# Tuning a nanobody against ribosomal protein bS6

The starting design is a nanobody lying across a largely helical face of bS6, a small ribosomal subunit protein from *Methylibium petroleiphilum*. All structures and binding outcomes here are predictions, with no experiments behind them.

Target: MRHYEIVLLIHPDQSEQVPAMLERYKGLVTAAGGKVHRVEDWGRRQLAYLINKLAKAHYLCLNIECSKETLLELETGFKFNDAVLRHLTVVKSKAETAPSIMMKAVEREESRKAPQPQEAAA

Starting nanobody: EVQLVESGGGLVQPGGSLRLSCVGSGRTFRISSTGWYRQAPGQEPEFLARIYYSGGAVYADSVKGRFTISRDLAKSTVYLQMDYLKPEDTAVYYCNAYIFPNFERAWGQGTQVTVSS

The predicted pose of the binder on its target:
């Protein structure tokens, strides 16, 4: 078992499917004795360059502990899933459970929307 | 789309061996991995082994060295060879598969294994 961080770029039109996708990925990890240590939804974000003519993607970050076989299974599924535009996997030395730097930035961006309390009420 | 049928269960004496089969039908080329699980009455389901598209396998510590998972791709069949069976191995044995690319699950109906003298 090793620790991994996976950043997923999901097609922006598939945001409604993200909860189901996450449930399936978490199930795959835990079914073979792995653990999911942190799941972050970074929302739709602007891309630095176009991917398949898209300017935005829905970003997810998973921190998992699993076997090499489980990781290969996940990554193979990402490659064949049209909803997954890109993925990046990084080996980690430990379980990551605290909010990431990116998640803190997302939270700061939500705070800067304070002039739109009507949006929150609607 | 993918259906699974287990077979090979039955009554066996302690110390005996049994081979379970999980036969897939439908779009079996989409199977990413196939696993074996068991559930005894009043117990939680227990993971035993899983074989992956790559050919790698993982085992639960409780069955390492006694159980072997294997496959025959031409027959769309995954096997669980169970050796040195003990009364505590008595359970209903199930196989499941995860399906590319969305990792939908397919389950078999189960096969009973009873280890008793």
């Amino acid at each position: 078992m090793r620790h991994y961080e996976i950043v997923l770029l999901i097609h922006p039109d598939q945001s409604e499917q993200v909860p189901a996708m996450l449930e399936r990925y978490k199930g795959l990890v835990t079914a073979a004795g792995g653990k999911v240590h942190r799941v972050e939804d970074w929302g739709r974000r602007q891309l630095a360059y176009l991917i398949n003519k898209l300017a935005k993607a829905h970003y997810l970050c998973l921190n998992i502990e699993c076997s090499k076989e489980t990781l290969l299974e996940l990554e193979t599924g990402f490659k064949f899933n049209d909803a997954v535009l890109r993925h990046l996997t990084v080996v980690k030395s430990k379980a990551e459970t605290a909010p990431s730097i990116m998640m803190k930035a997302v939270e700061r961006e939500e705070s800067r929307k304070a002039p739109q309390p009507q949006e929150a009420a609607a | 789309e993918v259906q699974l049928v287990e077979s090979g269960g039955g009554l066996v004496q302690p110390g005996g061996s049994l081979r379970l089969s999980c036969v897939g039908s439908g779009r079996t080329f989409r199977i990413s991995s196939t696993g074996w699980y068991r559930q005894a009455p009043g117990q939680e389901p227990e993971f035993l082994a899983r074989i992956y598209y790559s050919g790698g396998a993982v085992y639960a510590d409780s069955v390492k060295g006694r159980f072997t998972i294997s496959r025959d791709l031409a027959k769309s069949t995954v096997y669980l060879q169970m050796d040195y069976l003990k009364p505590e191995d008595t359970a209903v044995y199930y196989c499941n598969a995860y399906i590319f690319p969305n990792f939908e699950r397919a389950w078999g109906q189960g096969t009973q294994v009873t280890v008793s003298s």

Numbering runs sequentially along each chain. The binder's CDR3 loop sets Phe103 among target Tyr25, Leu28, Glu73, Leu74 and Gly77, and pairs Glu104 with target Arg24. In CDR1, Ser32 and Ser33 hydrogen-bond to target Glu73. CDR2 lies beside target Glu69, while framework residues Tyr37 and Phe47 meet target Ala31 and Ala32.

Each round mutates the template, the best design so far.

## Round 1: Gly56Ser

What does Gly56Ser do in CDR2? The modelled interaction gets weaker. Glycine only grazes target Glu69, yet serine leaves no reliable pose, which so slight a contact doesn't explain.

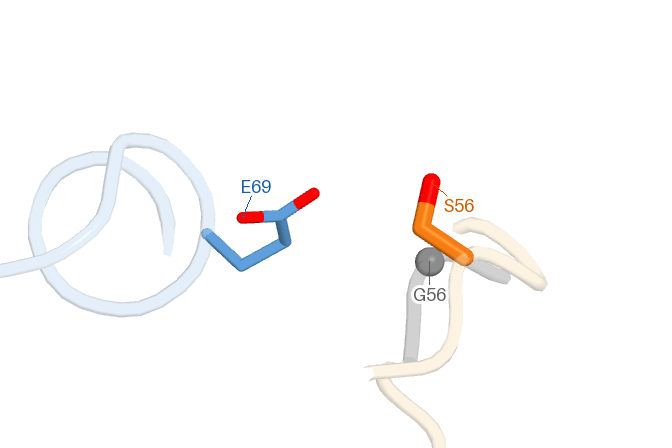
Gly56Ser beside target Glu69, with old side chains gray, new ones orange and target residues blue. Throughout, dashed lines are the polar contacts of just the one model drawn; the discussion ignores those that don't recur across predictions.

## Round 2: Ser54Ala/Asn102Ile/Glu104Trp

How does Ser54Ala/Asn102Ile/Glu104Trp fare? The modelled interaction gets much weaker, and placement becomes uncertain. Ser54 is peripheral, but Asn102 hydrogen-bonds to target Asn81 and Glu104 salt-bridges target Arg24. Their hydrophobic replacements probably suit these polar partners poorly.

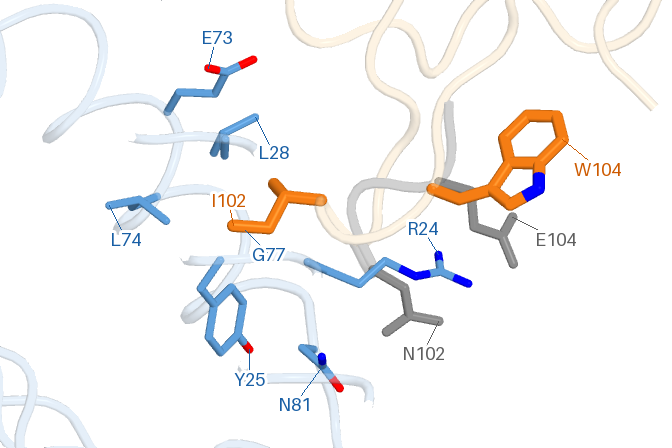
Asn102Ile/Glu104Trp overlaid on the template's pose, near target Arg24 and Asn81.

## Round 3: Tyr52Gln/Gly56Ala/Tyr98His

And Tyr52Gln/Gly56Ala/Tyr98His? A far weaker modelled interaction results, with no dependable pose. Tyr52 had covered target Glu69 and Glu73, and Tyr98 target Leu28 and Ala31. Losing those broad rings may matter, as may losing glycine's flexibility.

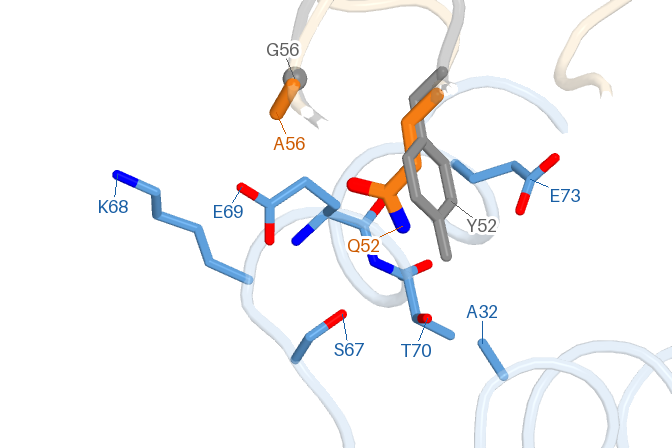
Tyr52Gln/Gly56Ala overlaid on the template's pose, near target Glu69, Thr70 and Glu73.

## Round 4: Val58Ile

Does Val58Ile matter in CDR2? Yes: the modelled interaction weakens sharply. Valine skims target Ala32, Ser67 and Glu69, while the isoleucine variant cannot be placed confidently. Perhaps the extra carbon lacks room.

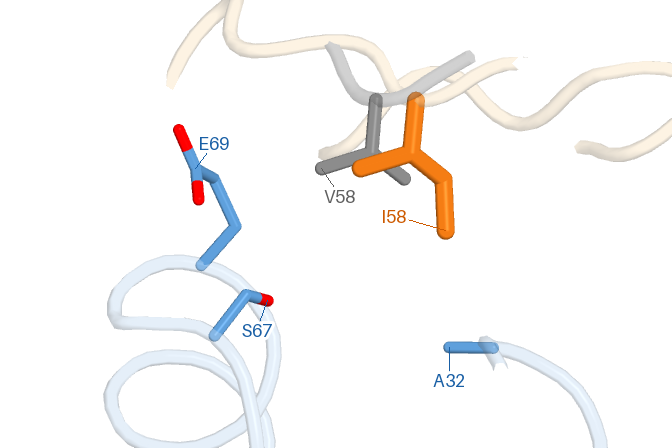
Val58Ile beside target Ala32, Ser67 and Glu69.

## Round 5: Tyr52Phe/Tyr98Phe/Glu104Asp

What comes of Tyr52Phe/Tyr98Phe/Glu104Asp? The modelled interaction gets stronger, and this becomes the template. Phe52 gives up tyrosine's hydrogen bond to target Thr70 and rests on target Ala32 and Glu69. Phe98 adds target Gly27 to its contacts, and the shorter Asp104 keeps the salt bridge. Phenylalanine may suit the nonpolar patch around target Leu28, though no mutation can be credited alone.

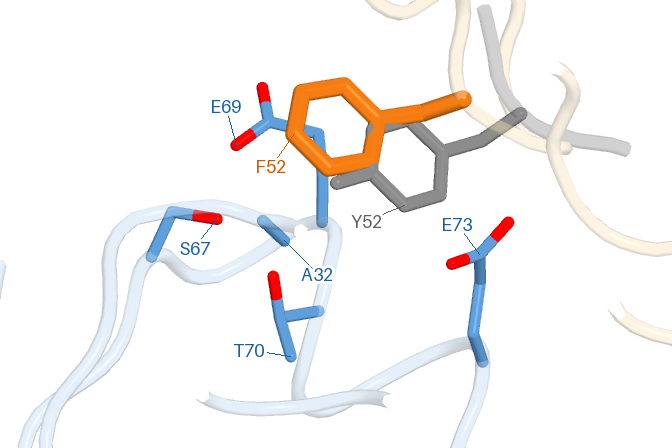
Tyr52Phe beside target Ala32, Glu69 and Thr70.

## Round 6: Arg105Gln

Does Arg105Gln shift anything in CDR3? The modelled interaction stays about the same, so the template stands. Arginine merely brushes target Ala31 and glutamine makes no lasting contact, suggesting the charge contributes little here.

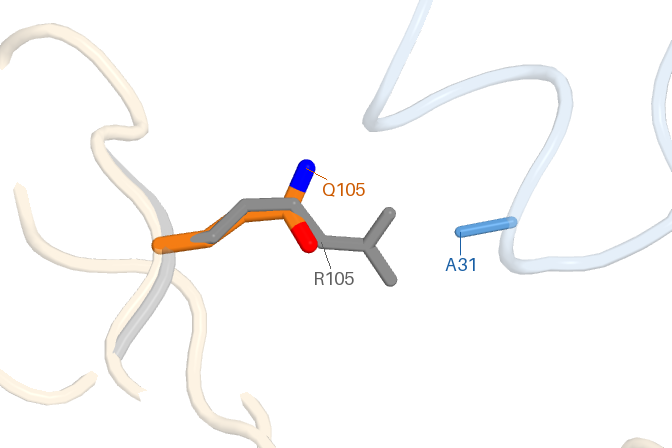
Arg105Gln near target Ala31.

## Round 7: Phe98Ile

What about Phe98Ile in CDR3? The modelled interaction becomes much weaker. The ring had spanned target Gly27, Leu28 and Ala31, and isoleucine yields no trustworthy pose. A branched side chain probably covers this stretch of helix less well than a flat one.

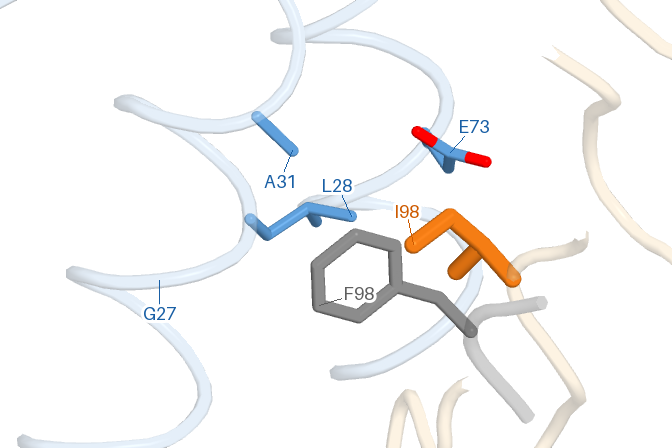
Phe98Ile against target Gly27, Leu28 and Ala31.

## Round 8: Tyr53Asp/Phe98Tyr/Phe103Arg

Where does Tyr53Asp/Phe98Tyr/Phe103Arg lead? To a far weaker modelled interaction and an unsettled pose. Tyr98 is a reversion, but the other mutations add charge. Aspartate replaces a ring lying against negatively charged target Glu73, and arginine replaces one nestled against target leucines. Either could be costly.

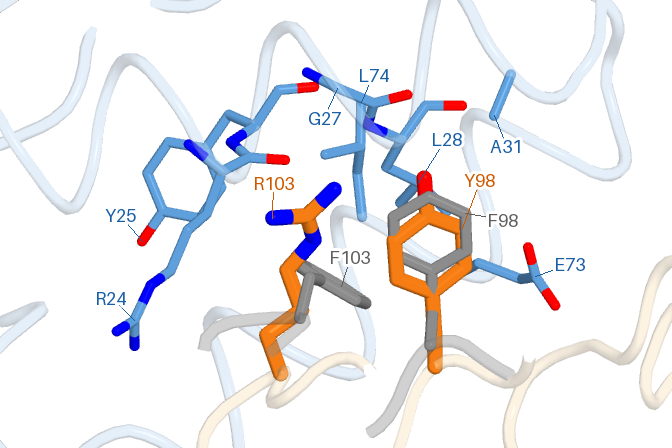
Phe98Tyr/Phe103Arg overlaid on the template's pose, near target Leu28 and Leu74.

## Round 9: Ser54Thr

How does Ser54Thr play out in CDR2? The modelled interaction gets much stronger, and the template takes on Thr54. Both residues only graze target Glu69 and Leu72, so direct contact doesn't explain the gain. Elsewhere, Tyr37 regains a hydrogen bond to the backbone of target Ala31 and Phe47 returns to target Ala32, both lost in round 5, while Tyr53 leaves target Glu73. Threonine's branch may help reseat the loop.

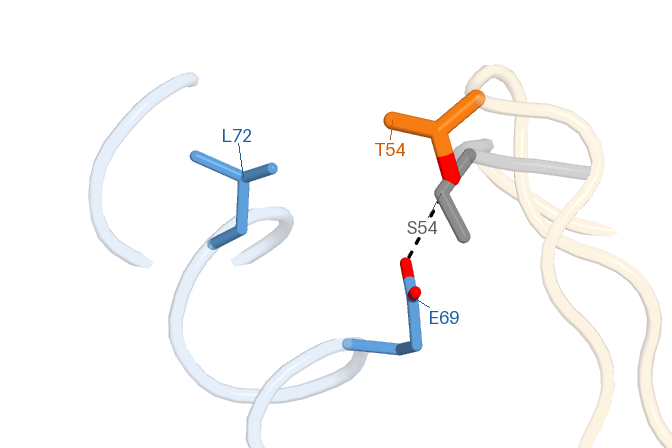
Ser54Thr beside target Glu69 and Leu72.

## Round 10: Ser32Met/Tyr53Phe/Phe98Trp

What follows from Ser32Met/Tyr53Phe/Phe98Trp? The modelled interaction weakens greatly, leaving the pose in doubt. Ser32 had hydrogen-bonded to target Glu73, and Tyr53 by now to target Thr76. Both hydroxyls disappear, and tryptophan may crowd target Leu28 and Ala31.

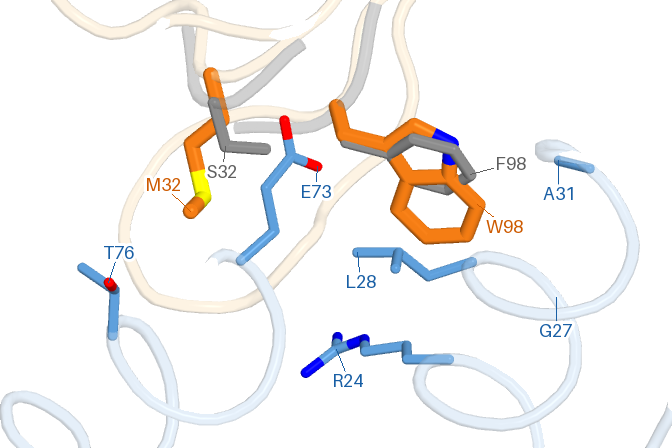
Ser32Met/Phe98Trp with target Leu28, Ala31 and Glu73.

## Round 11: Thr54Lys/Phe100Ile/Asp104His

How does Thr54Lys/Phe100Ile/Asp104His compare? Its modelled interaction is weaker. Lys54 stays peripheral. Phe100 had covered target Thr76, Gly77 and Phe80, whereas isoleucine reaches only the last. Histidine, lacking a negative charge, forfeits the salt bridge to target Arg24.

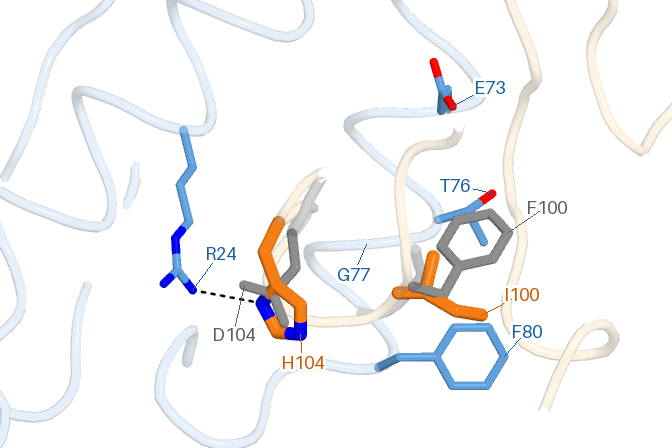
Phe100Ile/Asp104His with target Arg24, Thr76 and Phe80.

## Round 12: Phe52Leu/Phe98Leu/Phe103Tyr

What happens with Phe52Leu/Phe98Leu/Phe103Tyr? The modelled interaction gets far weaker, and no clear pose emerges. Leucines offer less flat surface to the target helices, and tyrosine may push a hydroxyl into the nonpolar surroundings of target Leu28 and Leu74.

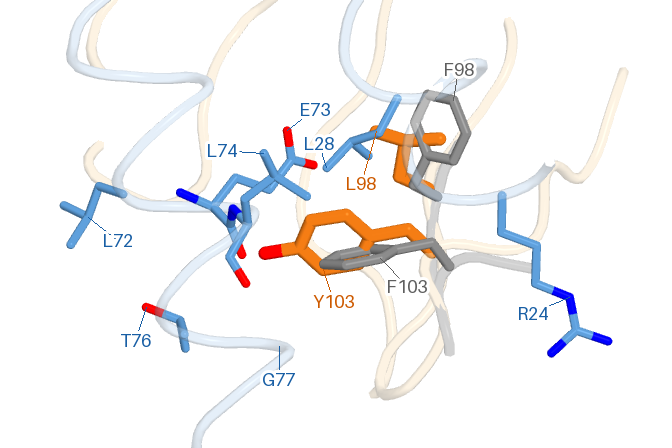
Phe98Leu/Phe103Tyr overlaid on the template's pose, near target Leu28 and Leu74.

## Round 13: Phe98Val/Phe100Leu/Arg105Gln

And Phe98Val/Phe100Leu/Arg105Gln, all in CDR3? The modelled interaction is much weaker. Val98 keeps target Leu28 but trades target Ala31 for Glu73, and Leu100 hardly reaches the helix its predecessor covered. Gln105 gains a hydrogen bond to the backbone of target Gly27, apparently too little compensation.

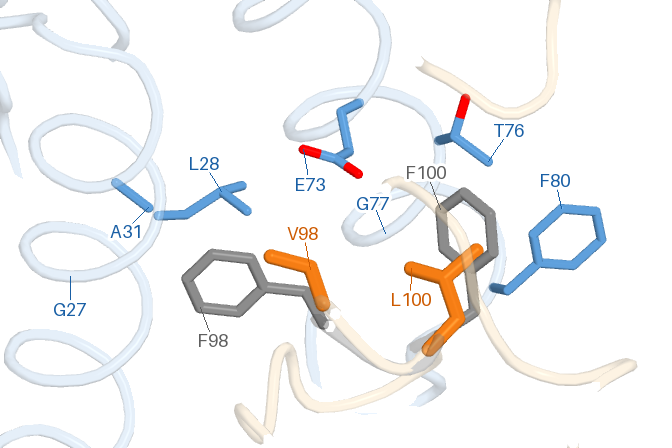
Phe98Val/Phe100Leu with target Leu28, Ala31, Thr76 and Gly77.

## Round 14: Ser33Gly/Phe52Tyr/Phe98Leu

What does Ser33Gly/Phe52Tyr/Phe98Leu bring? A much weaker modelled interaction, without a convincing pose. Glycine removes a hydroxyl that bonded to target Glu73, position 52 reverts, and position 98 loses its ring against target Leu28. Their effects cannot be separated.

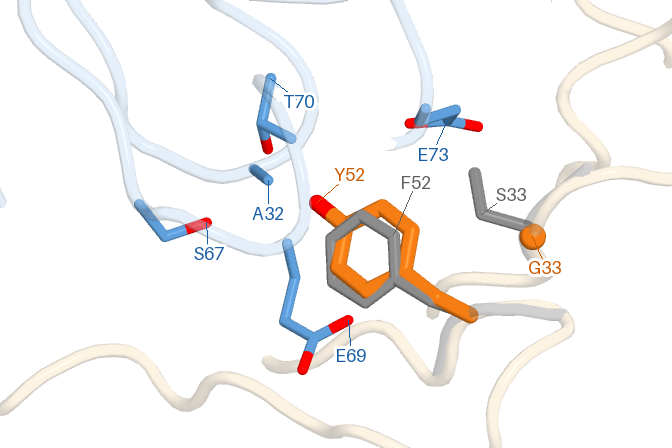
Ser33Gly/Phe52Tyr overlaid on the template's pose, near target Glu69 and Glu73.

## Round 15: Val58Ala/Pro101Gly

How about Val58Ala/Pro101Gly? The modelled interaction weakens steeply, and placement is unreliable. Val58 only brushed target Ala32 and Ser67, but Pro101 sat against target Phe80 and Asn81. Glycine removes that surface and may loosen CDR3.

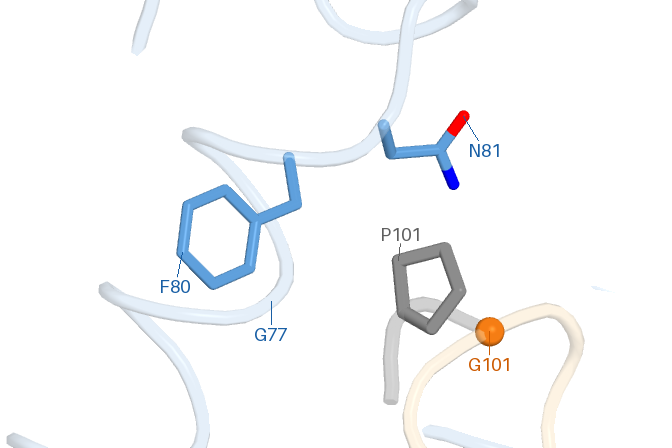
Pro101Gly overlaid on the template's pose, near target Phe80 and Asn81.

## Round 16: Phe52Tyr/Phe100Arg

What is the effect of Phe52Tyr/Phe100Arg? The modelled interaction gets much weaker. Tyr52 recovers its hydrogen bond to target Thr70, but Arg100 finds no stable partner, and neighbouring Pro101 loses target Phe80 and Asn81. The lost CDR3 packing seems the likelier cause.

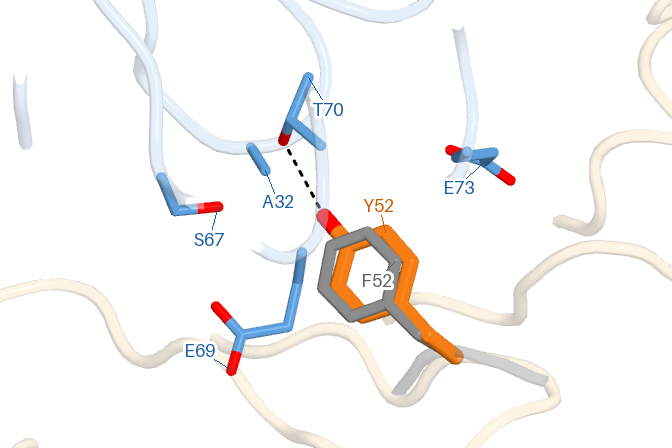
Phe52Tyr beside target Glu69, Thr70 and Glu73.

## Round 17: Gly56Ser

How does Gly56Ser behave on the current template? The modelled interaction is essentially unchanged, and glycine stays. Serine now rests against target Glu69, which glycine only skimmed. The contrast with round 1 suggests that a mutation's cost depends on the surrounding sequence.

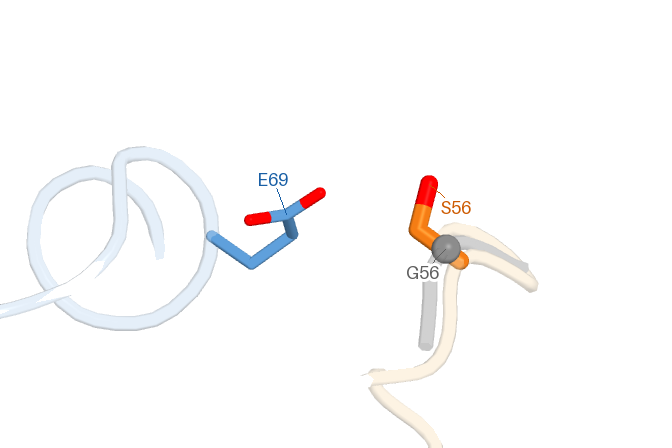
Gly56Ser beside target Glu69.

## Round 18: Phe103Trp

What does Phe103Trp do in CDR3? It makes the modelled interaction far weaker. Tryptophan touches the same target residues as phenylalanine, but Phe100 loses target Gly77, and Pro101 loses target Phe80 and Asn81. The larger ring may lever its neighbours away.

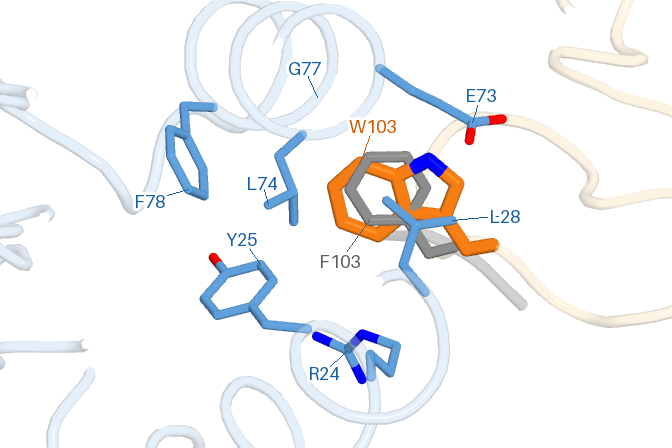
Phe103Trp among target Tyr25, Leu28, Leu74 and Gly77.

## Round 19: Phe29Ser/Ile99Val

Does Phe29Ser/Ile99Val, in CDR1 and CDR3, make a difference? The modelled interaction gets stronger, and both mutations are kept. Neither position holds a lasting target contact before or after, although Val58 now settles against target Glu69. The effect is presumably indirect, perhaps through loop shape.

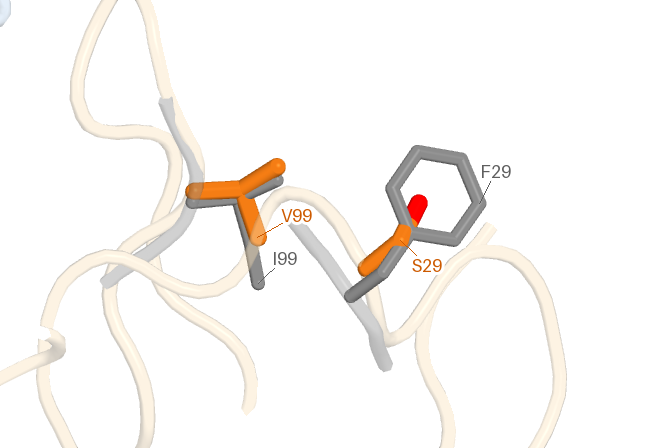
Phe29Ser/Ile99Val, with no target residue close enough to draw.

## The resulting design

The best design overall carries Phe29Ser/Tyr52Phe/Ser54Thr/Tyr98Phe/Ile99Val/Glu104Asp. Its interface is confidently predicted, and its modelled interaction is much stronger than the starting design's.

Final nanobody: EVQLVESGGGLVQPGGSLRLSCVGSGRTSRISSTGWYRQAPGQEPEFLARIFYTGGAVYADSVKGRFTISRDLAKSTVYLQMDYLKPEDTAVYYCNAFVFPNFDRAWGQGTQVTVSS

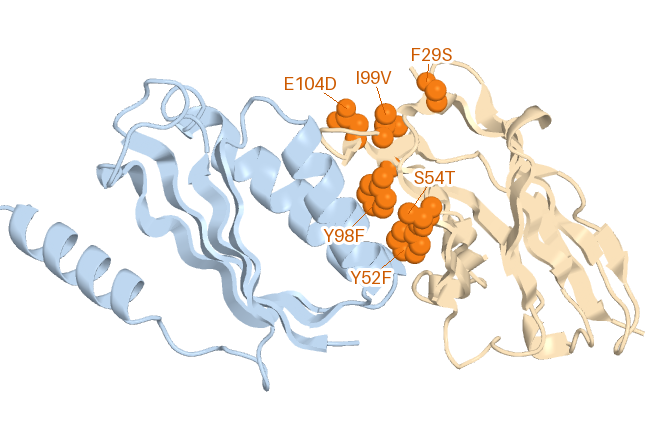
The final complex, with the target pale blue, the binder pale orange and mutated side chains as orange spheres.

## What bS6 wants from a binder

The predictions favor flat, nonpolar rings against the target helices: binder Phe103 between target Leu28 and Leu74, Phe98 over target Ala31, Phe100 on target Thr76 and Gly77, and Phe52 along target Glu69 to Glu73. Pro101 extends this surface to target Phe80.

Around that core, they favor matched polar groups: serines at binder positions 32 and 33 for target Glu73, Tyr53 for target Thr76, Asn102 for target Asn81, and an acid at 104 for target Arg24. Binder position 54 prefers threonine, which ends up hydrogen-bonded to target Glu69.

They disfavor isoleucine at binder positions 58 or 98 and tryptophan at 103, each tested alone. Combined mutations also argue, less directly, against putting charges into the aromatic core, shrinking its rings or stripping away the polar contacts around it.